Mutating a minibinder against a Paraburkholderia ASCH domain

The starting design was a helical minibinder of 64 residues, set with its fourth helix and C-terminal tail against an ASCH domain-containing protein from Paraburkholderia. Every structure and effect described here comes from computer prediction, not measurement.

Target sequence: MTGDKEQSGARTVATRDRGGPYVLTLRLKRVYFEDISCGNKPWEYRLATGYWRKRIEGRHFDYVLLTLGYPARSEQDLHMLKPWRGYIEQQLLHPHFGDDEVHVFAVNVTAPTLPLHVLYNDLTRA

Starting design: LDRYQRRELRRQFGLNDRQIRLADENKNADYQTFKRRLRRRFPGFSQVDIQAIFLLAKFGFPDF

This is the structural model for those sequences.
Amino acid sequence: MTGDKEQSGARTVATRDRGGPYVLTLRLKRVYFEDISCGNKPWEYRLATGYWRKRIEGRHFDYVLLTLGYPARSEQDLHMLKPWRGYIEQQLLHPHFGDDEVHVFAVNVTAPTLPLHVLYNDLTRA
Amino acid sequence: LDRYQRRELRRQFGLNDRQIRLADENKNADYQTFKRRLRRRFPGFSQVDIQAIFLLAKFGFPDF
């Protein structure tokens, strides 16, 4: 898998013209991917930058797709497909930033992982 | 900074090569020093943007 794939727009997987499926794609470090996979991490955070606000706030999703880095589509075990369970917007403190608050979208990733073919069936449904 | 980090900095924040170099040169500084230097040189970035740039430059991914 090369690193030159067009990833800037990967936050939304291709959808059909007639309203879906809508997918939020989140690329993760291994430690967080594994923690979510085993149920130890219920929220996946993104700093509420203009970039993430545009992709998350006010958007409707059917699924969230979590990936370990930038896997090829054939690397199915590096993907976790989950039903979308929403997000909350909140402020927290984190040691990286001392007393400066961090403003985040916290995406709920507690839903059971679906077989990946569920997404493919929805994308190709005639 | 590796190729992925540079690409994401360009795509997410519109950084040019000079701005990316500044982030790279300061990625090992403490956060407050990084924030001050980046905002001084490029004052249009919000605190949340600088926090995201810091994570990406220092750790390679924006997640936590």
């Amino acid at each position: 898998m090369t690193g030159d794939k067009e990833q800037s727009g990967a936050r939304t997987v291709a959808t059909r013209d007639r309203g879906g499926p809508y997918v939020l794609t989140l690329r993760l470090k291994r430690v967080y991917f594994e923690d979510i996979s085993c149920g130890n991490k219920p929220w996946e955070y993104r700093l509420a930058t203009g970039y993430w606000r545009k992709r998350i706030e006010g958007r409707h999703f059917d699924y969230v797709l979590l990936t370990l880095g930038y896997p090829a589509r054939s690397e199915q075990d590096l993907h976790m497909l989950k039903p979308w369970r929403g997000y909350i917007e909140q402020q927290l403190l984190h040691p990286h930033f001392g007393d400066d608050e961090v403003h985040v979208f916290a995406v709920n990733v507690t839903a059971p992982t679906l077989p990946l073919h569920v997404l493919y069936n929805d994308l190709t449904r005639a | 900074l590796d190729r992925y980090q540079r690409r994401e900095l360009r795509r997410q924040f519109g950084l040019n090569d000079r701005q990316i170099r500044l982030a790279d040169e300061n990625k090992n500084a403490d956060y407050q020093t990084f924030k001050r230097r980046l905002r001084r040189r490029f004052p249009g970035f919000s605190q949340v943007d600088i926090q995201a740039i810091f994570l990406l430059a220092k750790f390679g991914f924006p997640d936590f």

The binder's helix 4 lay across the target's L47, A48, T49, H96 and F97. Helix 3 offered Y31, Q32 and K35 to the target's D100, while helix 1 touched the target's T49, Y51 and Y70. The tail stretched from the target's Y70 to its Y45 and H94.

The first design combined Y31M and F64W. The binder's Y31 had touched the target's F97 and hydrogen bonded to D100, while F64 nestled among the target's Y45, L47, H94 and V104. The variant was predicted to bind more weakly than the start and was dropped. Methionine lost D100, and tryptophan lost Y45 while reaching L92. The larger ring may have fitted poorly, though either mutation could be responsible.

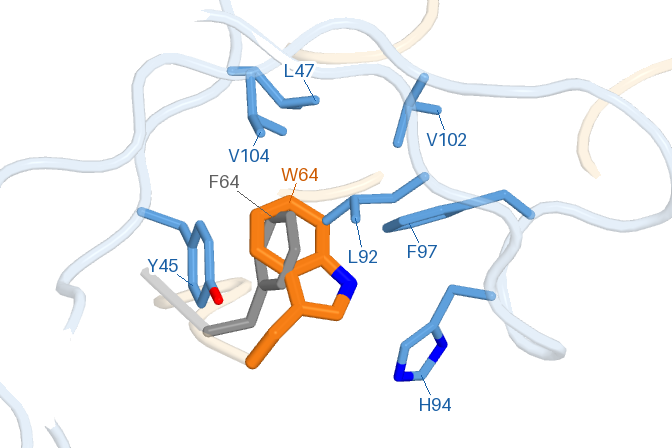
F64W near the target's Y45, L47, L92 and H94, with the old side chain gray, the new one orange and target residues blue. Throughout, dashed lines are the polar contacts of just the one model drawn; the text follows the consensus of the predictions, so the two can differ.

Y4F removed the hydroxyl from a helix 1 tyrosine resting on the target's Y70. Predicted binding moved in neither direction, so the start remained the working design. Phenylalanine kept the contact, suggesting that the ring was enough.

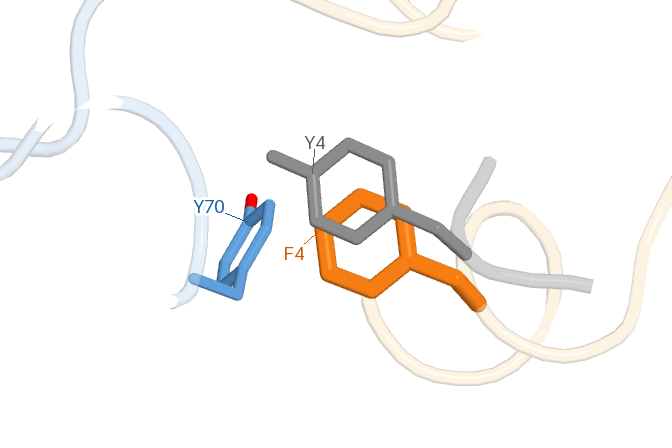
Y4F beside the target's Y70.

Next came A52V and F61Y. The binder's A52 had touched the target's L47, and F61 lay against the target's L28, K29, G69 and Y70. The pair was predicted to reduce affinity and was discarded. Valine added the target's T49, but tyrosine lost L28 and G69. Either extra bulk in helix 4 or a hydroxyl on the tail's ring may have disturbed a close fit.

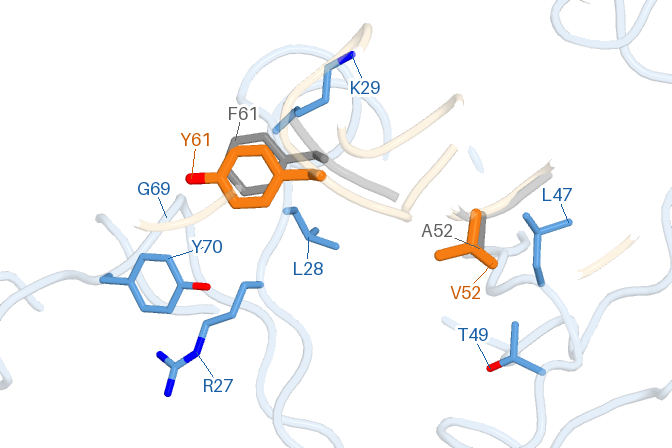
F61Y and A52V with the target's L28, K29, L47, T49, G69 and Y70.

L1M changed the binder's first residue, which had no lasting contact with the target. The model expected binding to rise, and this became the working design. Methionine made no lasting contact either, so the interface offers no explanation.

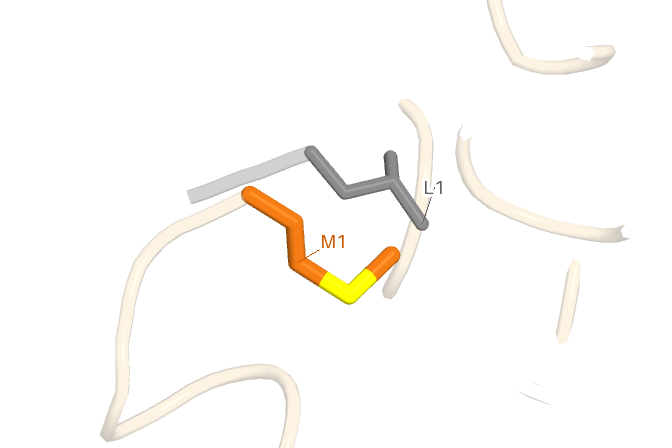
L1M, with no target residue close enough to show.

E8Y and A52Y introduced tyrosines where the binder's E8 had grazed the target's Y70 and A52 had met L47. They left a weaker predicted binder and were not kept. The binder's Y8 found no stable partner, while its Y52 added the target's T49 and a hydrogen bond to W52. Elsewhere, the binder's R11 lost its hold on the target's Y51. As with valine, a larger residue at 52 may have shifted the binder despite adding contacts.

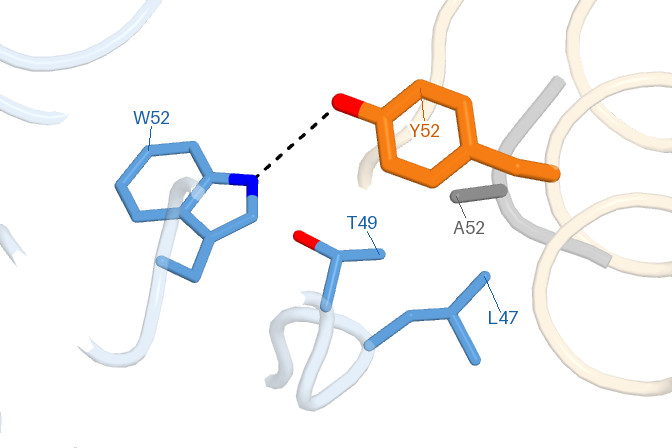
A52Y with the target's L47, T49 and W52.

Q12E and F59R put charges at the interface. In the working design, Q12 touched the target's Y51 and hydrogen bonded to W52, while F59 leaned on the target's H96. The predicted advantage went to the working design. Glutamate bonded to the target's T49 instead of W52, and arginine traded ring packing for hydrogen bonds to H96 and K29. The new bonds perhaps failed to repay the cost of shielding charges from water.

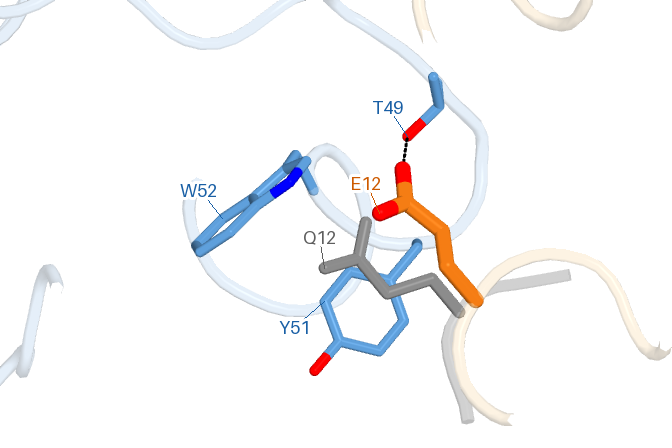
Q12E with the target's T49, Y51 and W52.

Q47N was then paired with F61Y. The binder's Q47 had reached the target's D100 and the backbone of E101, and F61 spanned the target's R27 to K29, G69 and Y70. This variant was predicted to bind less tightly and was set aside. The shorter asparagine lost its contacts, and tyrosine let go of R27 and L28. Losing L28 in both F61Y designs hints that this patch prefers an unsubstituted ring, though F61Y was never tested alone.

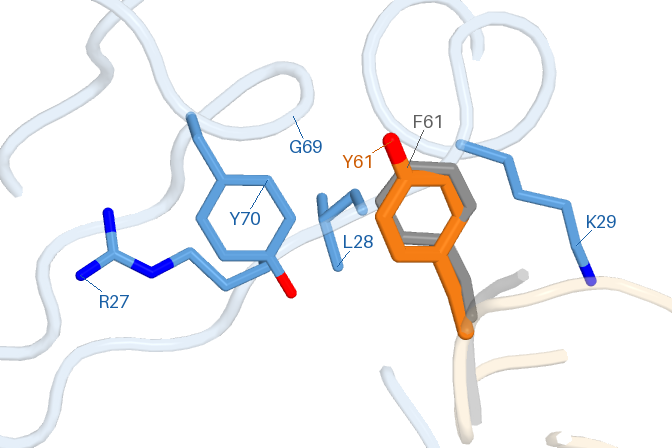
F61Y with the target's R27, L28, K29, G69 and Y70.

F59T and D63L replaced the binder's ring on the target's H96 and an aspartate that bonded to the target's K29 backbone but sat near the like-charged E44. Predicted binding stayed level, and the working design stood. Threonine only brushed H96, while leucine moved over to the target's L47, H94 and V102. New hydrophobic contact and relief from repulsion may have offset the losses.

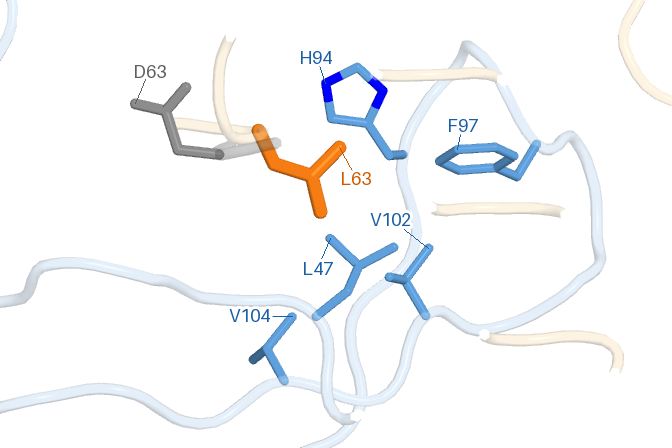
D63L near the target's L47, H94 and V102, with the old binder laid onto the new pose.

Y4F returned alongside P62D. The binder's Y4 had rested on the target's Y70, and P62 against the target's R46. The pair was predicted to enhance affinity, and both mutations joined the working design. F4 kept its contact, while aspartate formed a salt bridge with R46 and a hydrogen bond to the target's W52. The neighboring D63 gained a salt bridge to the target's K29. Since Y4F alone had been neutral, the acid meeting arginine was the likelier source of the gain.

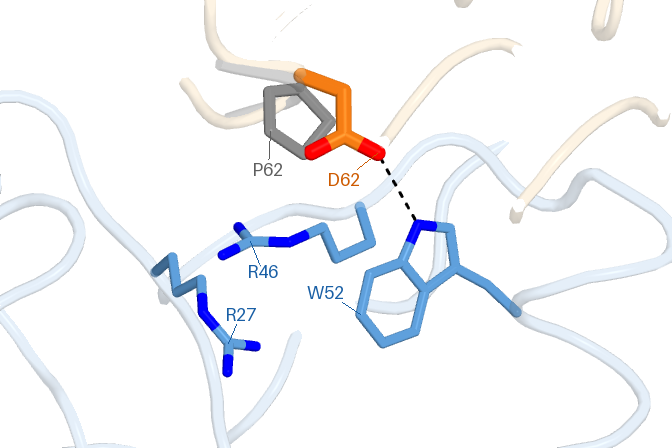
P62D with the target's R27, R46 and W52.

E8M and R11T altered helix 1, where E8 skimmed the target's Y70 and R11 lay on and hydrogen bonded to the target's Y51. The model expected binding to fall, and neither was retained. Methionine still only skimmed Y70, and threonine scarcely reached Y51. Lost reach is a plausible cause, although E8M may have contributed.

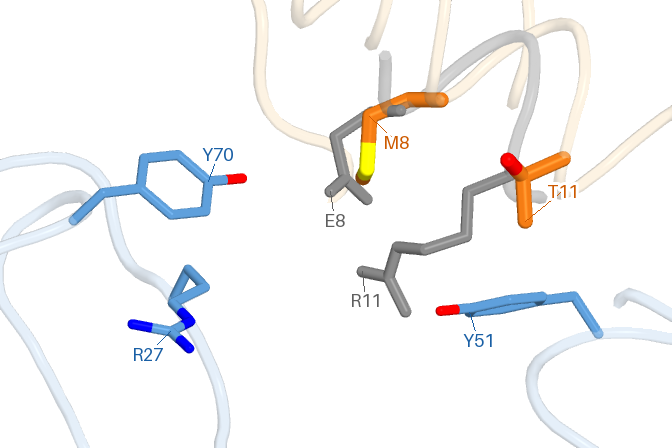
R11T and E8M with the target's R27, Y51 and Y70.

L22F and F64I followed. The binder's L22, in helix 2, had no regular target contact, whereas F64 sat among the target's Y32, Y45, L47, H94, V102 and V104. The pair made a stronger predicted binder and was carried forward. F22 stayed off the target, and isoleucine kept only H94, so the contacts do not explain the gain.

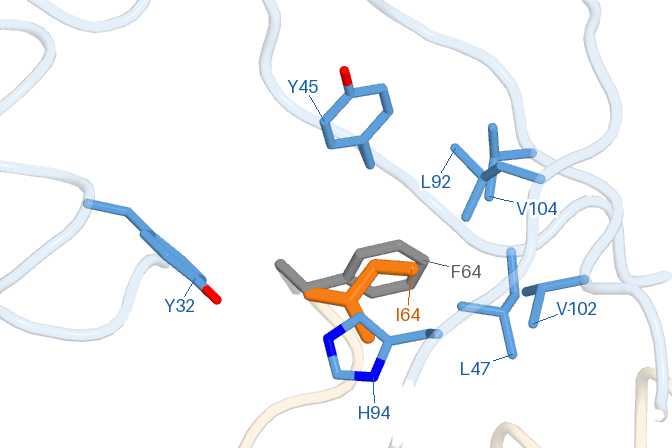
F64I with the target's Y32, Y45, L47, H94, V102 and V104.

Q12Y replaced the binder glutamine that touched the target's Y51 and bonded to W52. The prediction favored the working design, which stayed. Tyrosine kept Y51 but lost the hydrogen bond, and the binder's D62 lost its salt bridge to the target's R46. Both substitutions at 12 gave up W52, suggesting that glutamine's amide suited this spot.

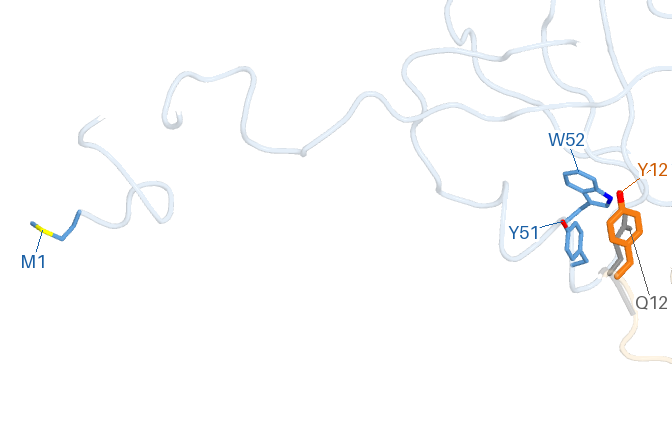
Q12Y with the target's M1, Y51 and W52.

F4Y and I64F restored two original residues, where F4 touched the target's Y70 and I64 touched H94. The variant and the working design were predicted to bind about equally, so nothing changed. Y4 kept Y70, and F64 recovered its broad contacts, apparently to little benefit. This points to L22F as the source of the earlier gain, perhaps through the binder's own packing, though it was never tested alone.

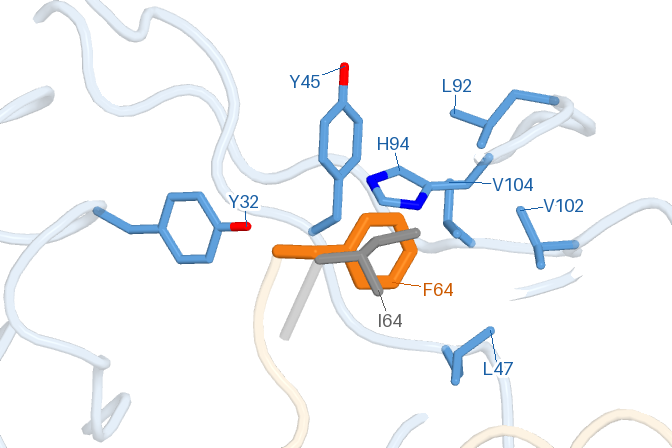
I64F with the target's Y32, Y45, L47, H94, V102 and V104.

V48F and L55I changed helix 4. The binder's V48 had fitted against the target's L47, A48 and T49, and L55 against L47, H96 and F97. Predicted binding went sharply downward, and the design was abandoned. Phenylalanine left all three partners for the target's H103, and isoleucine lost L47. An oversized ring, isoleucine's different branching, or both probably spoiled the packing around L47.

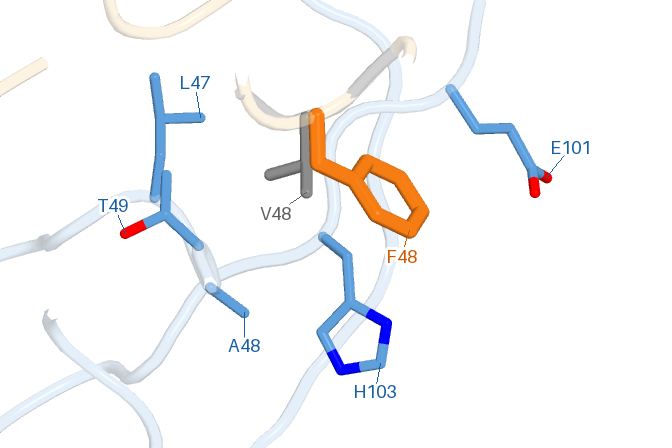
V48F with the target's L47, A48, T49, E101 and H103.

R11L and Y31F removed polar groups from the binder's R11, on the target's Y51, and Y31, on the target's F97 and D100. The pair came out neutral for predicted affinity and was not adopted. Leucine kept Y51, and phenylalanine kept F97 but lost D100. Set beside the threonine and methionine designs, this suggests that reach at 11 and a ring at 31 mattered more than polar groups.

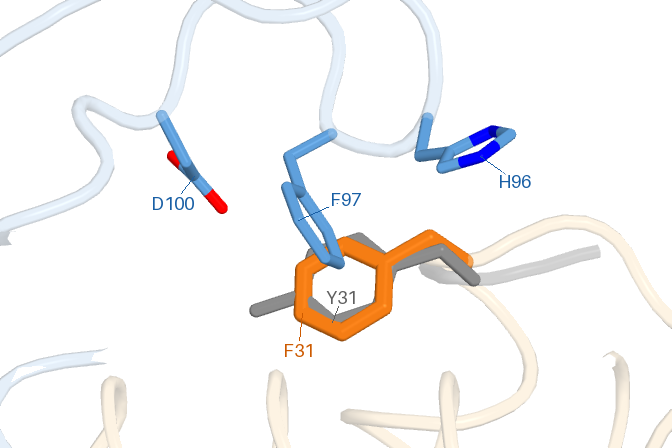
Y31F with the target's H96, F97 and D100.

V48I and D49T changed the binder valine on the target's L47, A48 and T49, and an aspartate that just brushed the target's T49 and G50. The model expected binding to hold, and the working design stayed. Isoleucine kept L47 and T49 and swapped A48 for H103, while threonine made no lasting contact. The site seemed to have room for one extra carbon.

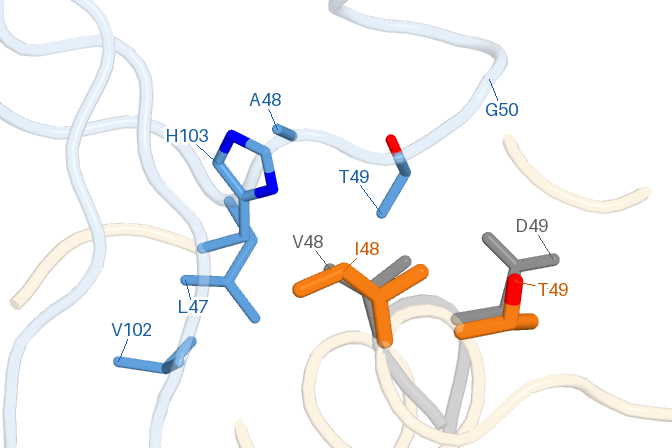
V48I and D49T with the target's L47, A48, T49, G50 and H103.

R7V and F13Y changed helix 1, where R7 grazed the target's Y70 and F13 touched the target's T49. They left the binder weaker in the prediction and were dropped. Valine lost Y70 and tyrosine kept T49, while the binder's F54 and F61 shed contacts. Valine's poor fit to helices may have mattered, but the cause is unclear.

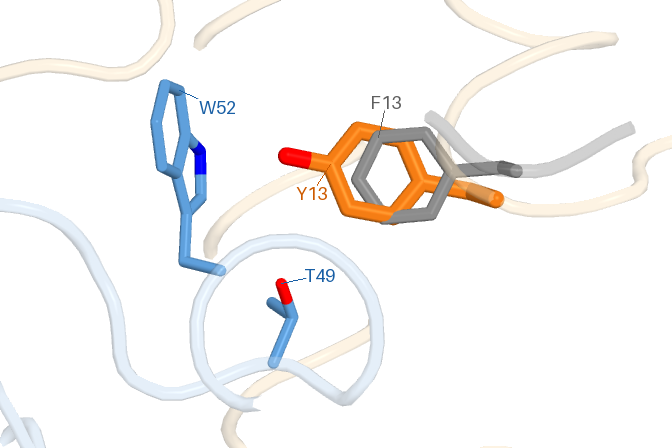
F13Y with the target's T49 and W52.

The best design overall carried L1M, Y4F, L22F, P62D and F64I. It was predicted to bind far better than the start, with a confidently modelled interface.

Final design: MDRFQRRELRRQFGLNDRQIRFADENKNADYQTFKRRLRRRFPGFSQVDIQAIFLLAKFGFDDI

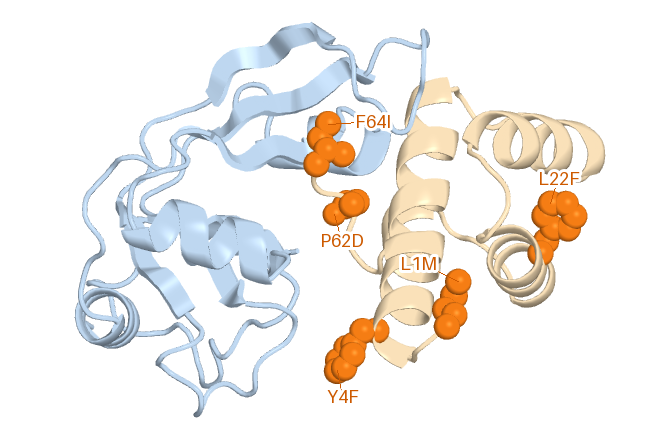
The final complex, with the target pale blue, the binder pale orange and the side chains that differ from the start as orange spheres.

For this target, the predictions favor a closely fitted helix 4 over its L47 and F97, with valine or isoleucine at binder position 48, alanine at 52 and leucine at 55. In the tail, they favor phenylalanine at 61 and aspartate at 62, facing the target's R46 and W52. Elsewhere on the binder, they favor glutamine at 12, a ring at 4 and 31, and enough length at 11 to reach the target's Y51. Position 64 accepted phenylalanine or isoleucine, and M1 and F22 are worth keeping despite making no lasting contact. The predictions argue against bulky rings at 48 or 52 and tyrosine at 12 or 61, although most of that evidence came from paired mutations.